Q: What surface of the target does this antibody Fv cover?

A: It covers a mostly helical face of the glycerol operon regulatory protein from Paenibacillus larvae, along with a neighboring strand and loop. All structures and changes in binding here come from calculation, not measurement.

Q: These are the sequences, with each chain numbered sequentially rather than by an antibody scheme.

Target: MTKVVDNMLKTLEKSLDLLEHFTEETPSWGVRELAKKMGLSHSIVYRILATYKKRGYLRQNPDTKKYELGLKFWGFGRLVQVG

Starting design: VH: QVQLQQSDAELVKPGASVKISCKASGYTFTIEEMHWAKQKPEQGLEWIGYIDPNNGDTKYNEKFKGKATLTADKSSSTAYMQLNSLTSEDSAVYFCKRQYSPHWGQGTTLTVSS VL: DIQMTQSPASLSVSVGETVTITCRASENINNSVAWYQQKQGKSPQLLVYAASNLEDGVPSRFSGSGSGTQYSLKINSLQSEDFGSYYCQHDYDYLYTFGGGTRLEIK

The two are predicted to dock like this:
Amino acid sequence: MTKVVDNMLKTLEKSLDLLEHFTEETPSWGVRELAKKMGLSHSIVYRILATYKKRGYLRQNPDTKKYELGLKFWGFGRLVQVG
Amino acid sequence: QVQLQQSDAELVKPGASVKISCKASGYTFTIEEMHWAKQKPEQGLEWIGYIDPNNGDTKYNEKFKGKATLTADKSSSTAYMQLNSLTSEDSAVYFCKRQYSPHWGQGTTLTVSS
Amino acid sequence: DIQMTQSPASLSVSVGETVTITCRASENINNSVAWYQQKQGKSPQLLVYAASNLEDGVPSRFSGSGSGTQYSLKINSLQSEDFGSYYCQHDYDYLYTFGGGTRLEIK
């Protein structure tokens, strides 16, 4: 029980940590460069990025292959403002 | 759904060349490099190289430099591998595979025979 | 180049047995290992990624483990559909390097 819960939280933490790398200074990331930055395997980073893309949280530029924040975060930001 | 559809089996003579195709669908062709691998009968997989389909950049296993030439056509979402100066050692099944996604083509069997 | 040494090369086993296949990397690959199953005449199919993560749709009798240079694929309570060839592959440096393969046959 505790080990299973710890693994879930670590995967979620990695996914949330990944989003923190998208900044004004570095608004886009490729799989290879982000995996190196985070010290994670490419397959883990790819699956996180692909999941975010599938759900609309990230988008991928087809020319550069890099990921960037998607419009779904803008929508959430408006809800937080509430006015 | 993602598909990598490879061209049909080829029977060719020694010394000839062949061009094997891998047509991608269900995703944007340019977002990942395309890899090629060789598998001789009852043997393991050998990596040949990859191509970046957006700009045509390639990288090859040294064993296959001069043997294989990788190209891609963005307009048809198709990657190609040309094999030159064929010998019986080139008889194998050849696969295309996306860099990160676990999708493989179905394989193309090449038979080089006198 | 990073070499992947896979063992055993072949196994003859019965349905219901437990099998372990190992793969040794020539240097630390930081869990950047995938395991594939290949049926005769078919393309390889992913079982495990990043050493220990089971691909969606793969039966829970499959599991991956290891770290550093030593990795294993375990198949518990082997089923008739599990016979075929198995390969490890690293993706540590973006190049594909495959283990030599393990042929799993019915005893």

Taking this design as the reference, what do heavy-chain N54D/S101K and light-chain N30Y/Y49D do?

A: The mutant is predicted to bind far more weakly. In the reference, heavy-chain N54 hydrogen-bonds to the backbone of target D63, and light-chain Y49, a framework residue, lies against target S43, I44 and R47. The other two positions only graze the target. The mutant cannot be placed reliably, so its contacts are unknown.

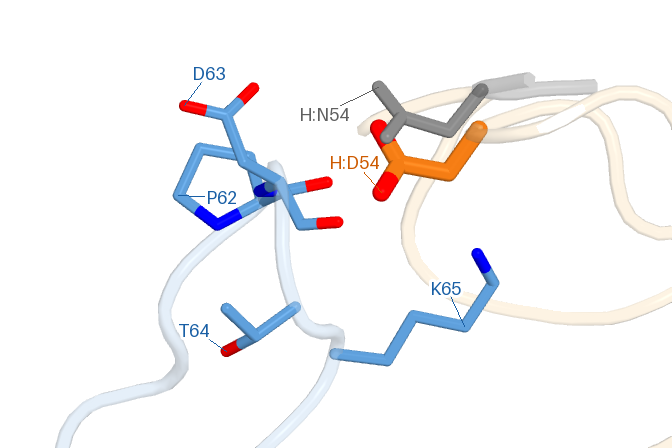
Heavy-chain N54D is overlaid on the reference pose near target P62, D63, T64 and K65, with the old side chain gray, the new one orange and the target residues blue. Here and below, any dashes link polar atoms that lie close in one sampled model; the text counts only contacts that most of the models share.

Q: What about heavy-chain E32R/S101N with light-chain Y49F/Y94N?

A: It underperforms badly in silico. Heavy-chain E32 originally hydrogen-bonds to target Y46, and light-chain Y94 rests on target R32. Reversing that charge or removing that ring could be costly, but there is no dependable model of the mutant complex.

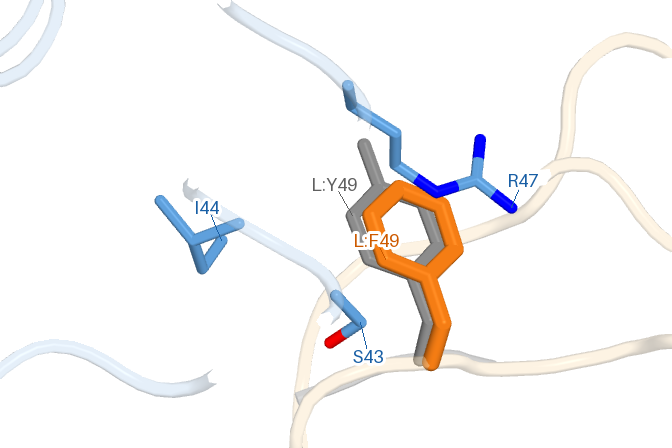
Light-chain Y49F is overlaid on the reference pose beside target S43, I44 and R47.

Q: And heavy-chain E33V with light-chain Y49K/Y92G?

A: Predicted affinity is much lower. Heavy-chain E33 and light-chain Y92 only brush target K65 and H42, respectively, while light-chain Y49K puts a positive charge where tyrosine meets target R47. Repulsion is plausible, though the mutant's placement is too uncertain to confirm it.

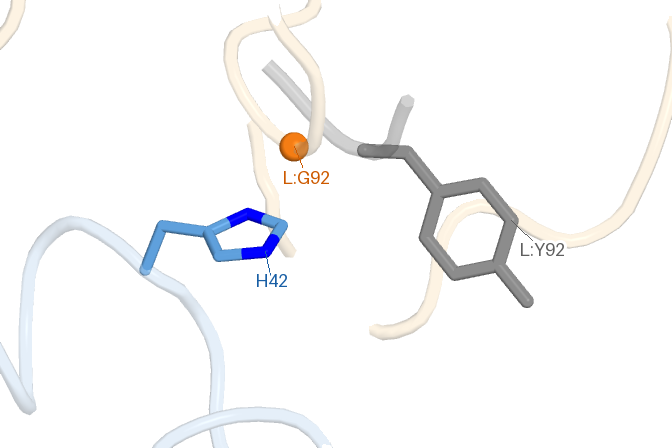
Light-chain Y92G is overlaid on the reference pose near target H42.

Q: How does heavy-chain N54V fare alone?

A: It is predicted to bind more tightly and becomes the reference. This CDR-H2 position gives up its hydrogen bond to the backbone of target D63, and the valine sits against both D63 and K65. Nonpolar contact with the lysine's carbon chain may be worth more than a hydrogen bond for which water competes.

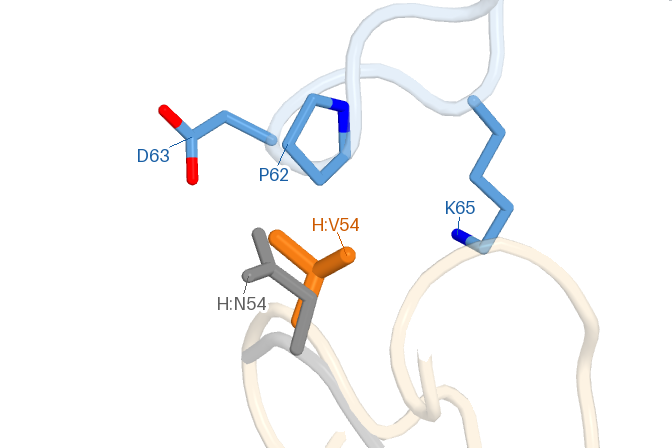
Heavy-chain N54V is shown with target P62, D63 and K65.

Q: What does heavy-chain I31V do?

A: Predicted affinity is about the same, so the reference keeps isoleucine. Either side chain in this CDR-H1 position rests on target Q60, suggesting that the extra carbon adds little. Heavy-chain E33 gains contact with target K65, without evident net benefit.

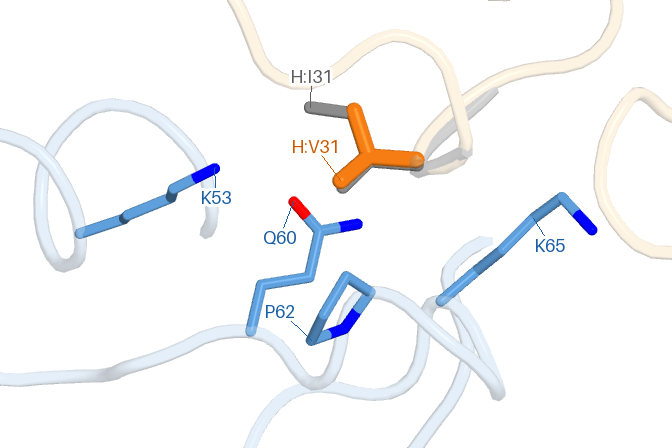
Heavy-chain I31V is shown with target K53, Q60, P62 and K65.

Q: What happens with heavy-chain R98Y/S101V and light-chain Y49W/Y92S?

A: The calculation strongly disfavors them. Light-chain W49 covers target S43, I44 and R47, and heavy-chain V101 meets target Y46. Despite some new contacts elsewhere, hydrogen bonds disappear from heavy-chain E32 to target Y46, heavy-chain Y100 to target R32, and the light-chain D91 backbone to target H42. That rearrangement may outweigh the gains.

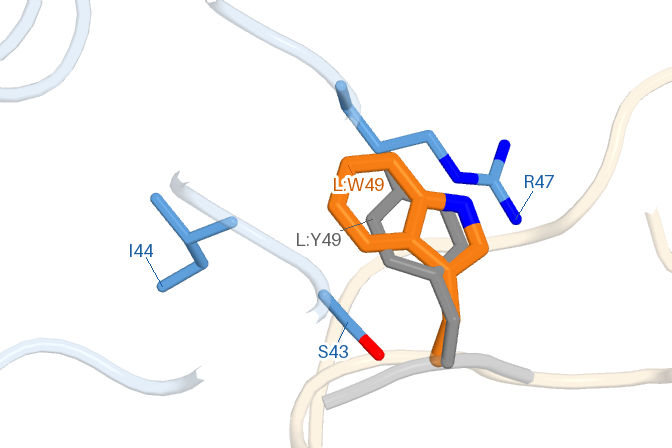
Light-chain Y49W is shown beside target S43, I44 and R47.

Q: And light-chain E55K/Y92F/Y94F?

A: This mutant is a poorer predicted binder. Light-chain E55 forms a salt bridge with target R47, whereas lysine there finds no lasting partner. Both phenylalanines roughly preserve the tyrosines' contacts, making the charge reversal the likeliest cause, although it is not isolated.

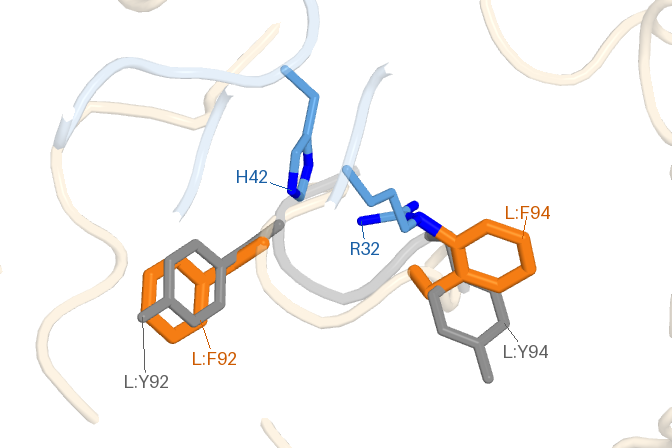
Light-chain Y92F/Y94F is shown with target R32 and H42.

Q: What about heavy-chain Q99E with light-chain S32D/N53D?

A: It outperforms the reference in silico, and all three mutations carry forward. In CDR-H3, heavy-chain E99 turns a glancing contact with target R32 into a salt bridge. In CDR-L1, light-chain D32 hydrogen-bonds to target S41 and leans on H42, both of which serine hardly reaches. Light-chain position 53 still only skims target I44. Acidic side chains seem to suit the patch around target R32 and H42, but individual contributions cannot be separated.

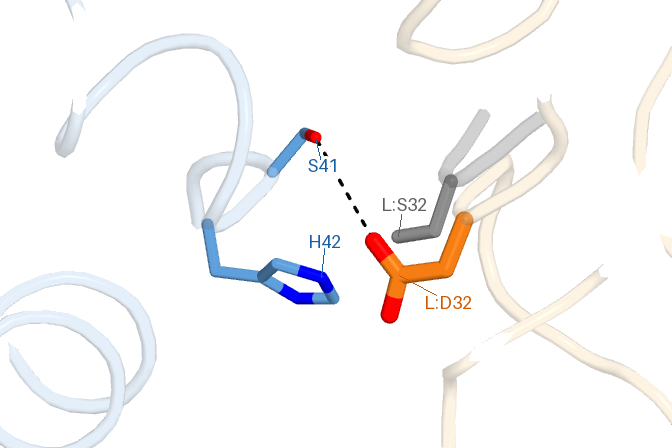
Light-chain S32D is shown with target S41 and H42.

Q: How does heavy-chain I31F with light-chain D53S/Y92H/D93E compare?

A: Predicted affinity is higher, making this the reference. Heavy-chain F31 keeps isoleucine's packing and backbone hydrogen bond with target Q60, and extends to target K53 and P62. The three light-chain residues make only marginal contact. The ring's broader footprint is a reasonable explanation, though the mutations arrive together.

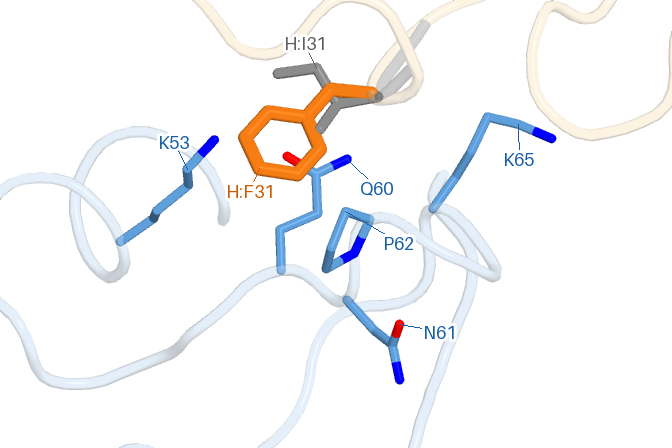
Heavy-chain I31F is shown with target K53, Q60, N61, P62 and K65.

Q: What do heavy-chain F31V/Y100P and light-chain N31D do?

A: They give a far poorer predicted binder. Heavy-chain Y100 nestles among target V31, R32, H42 and Y46 and hydrogen-bonds to R32; proline retains only Y46. Heavy-chain V31 loses target K53 and the backbone bond to Q60, while light-chain D31 scarcely reaches the target. The heavy-chain E99 salt bridge also goes, perhaps because proline reshapes CDR-H3.

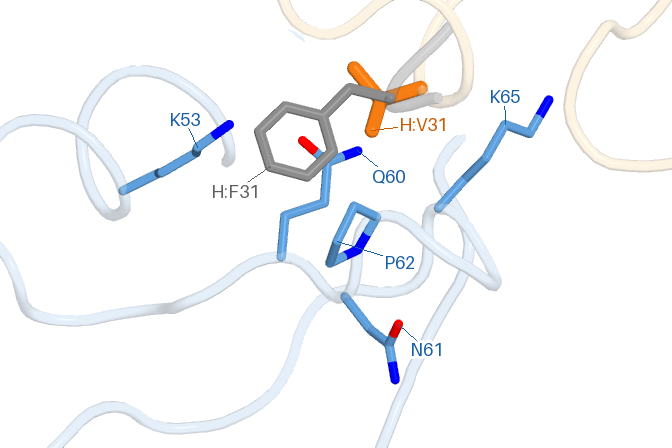
Heavy-chain F31V is shown with target K53, Q60, N61, P62 and K65.

Q: And light-chain Y49L by itself?

A: It is predicted to bind more weakly. Leucine still contacts target S43 and R47, so the local contacts do not explain the drop. Among the shifts elsewhere, heavy-chain Y100 lets go of target R32 and hydrogen-bonds to H42 instead. Light-chain Y49 may therefore help position CDR-H3.

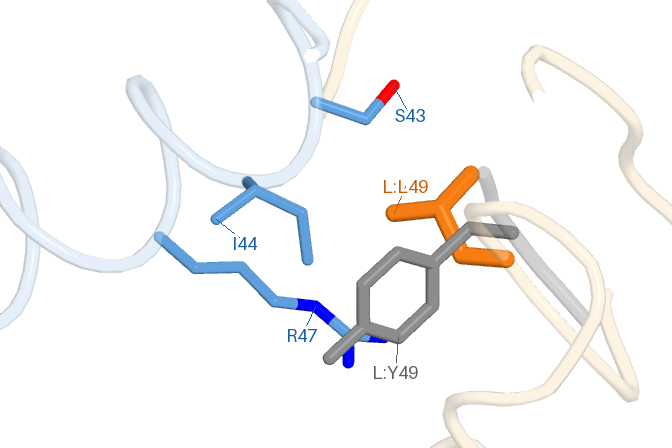
Light-chain Y49L is shown beside target S43, I44 and R47.

Q: What about light-chain H92W?

A: The calculation disfavors it. Both histidine and tryptophan merely graze target R32, but light-chain Y96 loses its hydrogen bond to that arginine. The larger ring may disturb its CDR-L3 neighbors.

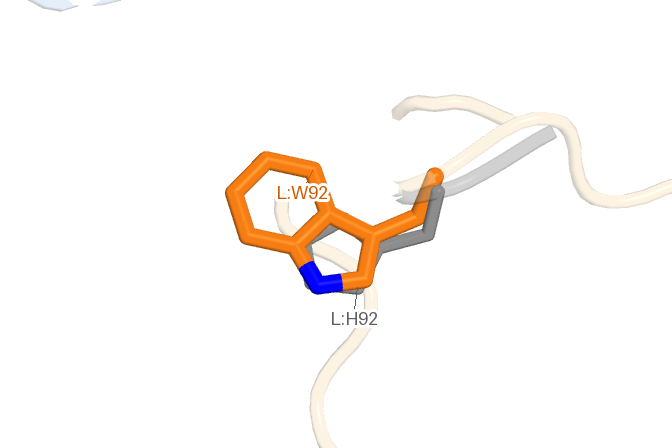
Light-chain H92W is shown with no target residue close enough to draw.

Q: How do heavy-chain T30W/E99D and light-chain E93W/Y94A fare?

A: Predicted affinity is far lower. The mutated heavy-chain positions keep their respective bonds to target P62 and R32, and light-chain W93 gains target K36 and a backbone hydrogen bond to R32. However, light-chain A94 loses the tyrosine's contact with target R32. Heavy-chain F31 also loses target K53 and its bond to Q60, and heavy-chain V54 leaves target D63. The cost may be spread across these sites.

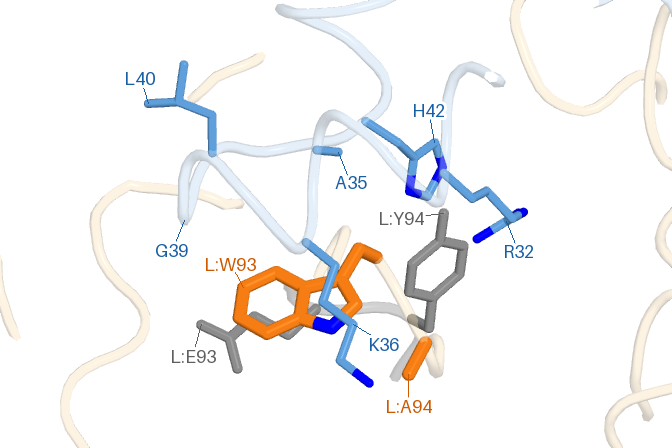
Light-chain E93W/Y94A is shown near target R32, A35, K36 and H42, with the reference binder overlaid on the mutant's pose.

Q: What does light-chain Y94W do?

A: Predicted binding is essentially unchanged, and tyrosine stays. Either ring lies against target R32, suggesting that an aromatic face beside the arginine matters more than which residue provides it.

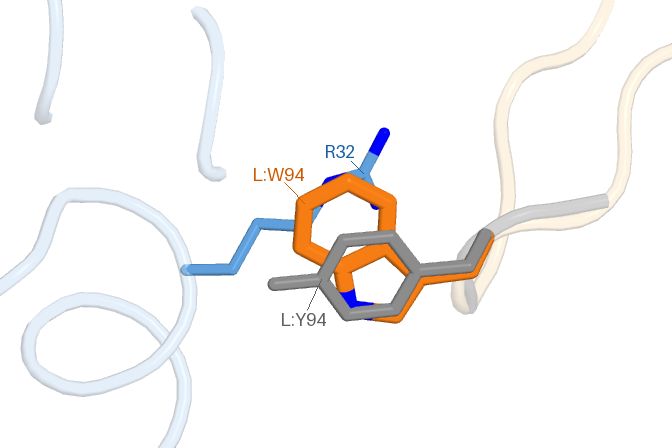
Light-chain Y94W is shown with target R32.

Q: And heavy-chain E99S with light-chain Y49E/E93V/Y96L?

A: This mutant underperforms by a wide margin in silico. Target R32 loses its salt bridge to heavy-chain E99 and its hydrogen bond to light-chain Y96, while light-chain position 93 remains peripheral. New salt bridges, including light-chain E49 to target R47 and light-chain D91 to target R32, apparently fail to compensate.

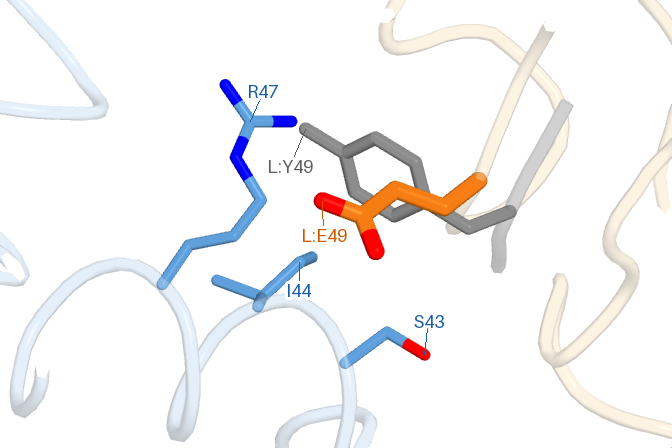
Light-chain Y49E is shown beside target S43, I44 and R47.

Q: Which design is best overall?

A: The one carrying heavy-chain I31F/N54V/Q99E and light-chain S32D/N53S/Y92H/D93E relative to the start. It is predicted to bind far more tightly than the starting design, and its interface is modelled with confidence.

Final design: VH: QVQLQQSDAELVKPGASVKISCKASGYTFTFEEMHWAKQKPEQGLEWIGYIDPVNGDTKYNEKFKGKATLTADKSSSTAYMQLNSLTSEDSAVYFCKREYSPHWGQGTTLTVSS VL: DIQMTQSPASLSVSVGETVTITCRASENINNDVAWYQQKQGKSPQLLVYAASSLEDGVPSRFSGSGSGTQYSLKINSLQSEDFGSYYCQHDHEYLYTFGGGTRLEIK

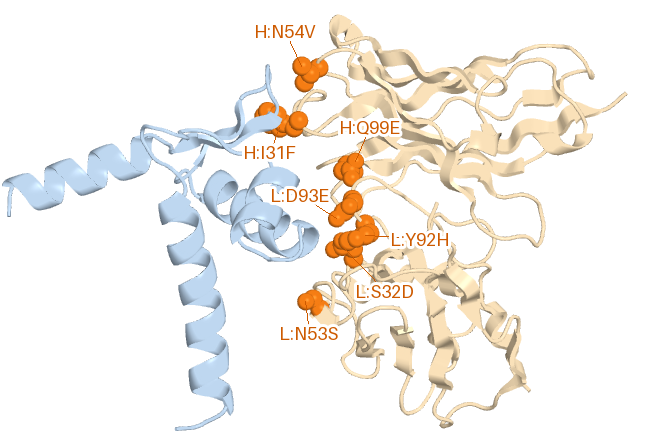
The whole final complex shows the target in pale blue and the binder in pale orange, with side chains that differ from the start as orange spheres.

Q: What does this target want from a binder?

A: The predictions favor surrounding target R32 and H42 with acidic and aromatic residues: heavy-chain E99 and Y100, and light-chain D32, D91, Y96 and a tyrosine or tryptophan at 94. Along target S43, I44 and R47, they favor keeping light-chain Y49, A50 and the acidic E55.

Around target Q60 to K65, they favor nonpolar packing from heavy-chain V54 and probably F31. Heavy-chain T30, E32 and D52 supply polar links to the target's P62 backbone, Y46 and K65, respectively.

They argue against positive charge facing target R47, stripping away the partners of target R32, proline at heavy-chain 100 and tryptophan at light-chain 92. Every mutant replacing light-chain Y49 is also disfavored. Of these warnings, only light-chain Y49L and H92W rest on single mutations; the others are inferred from combinations.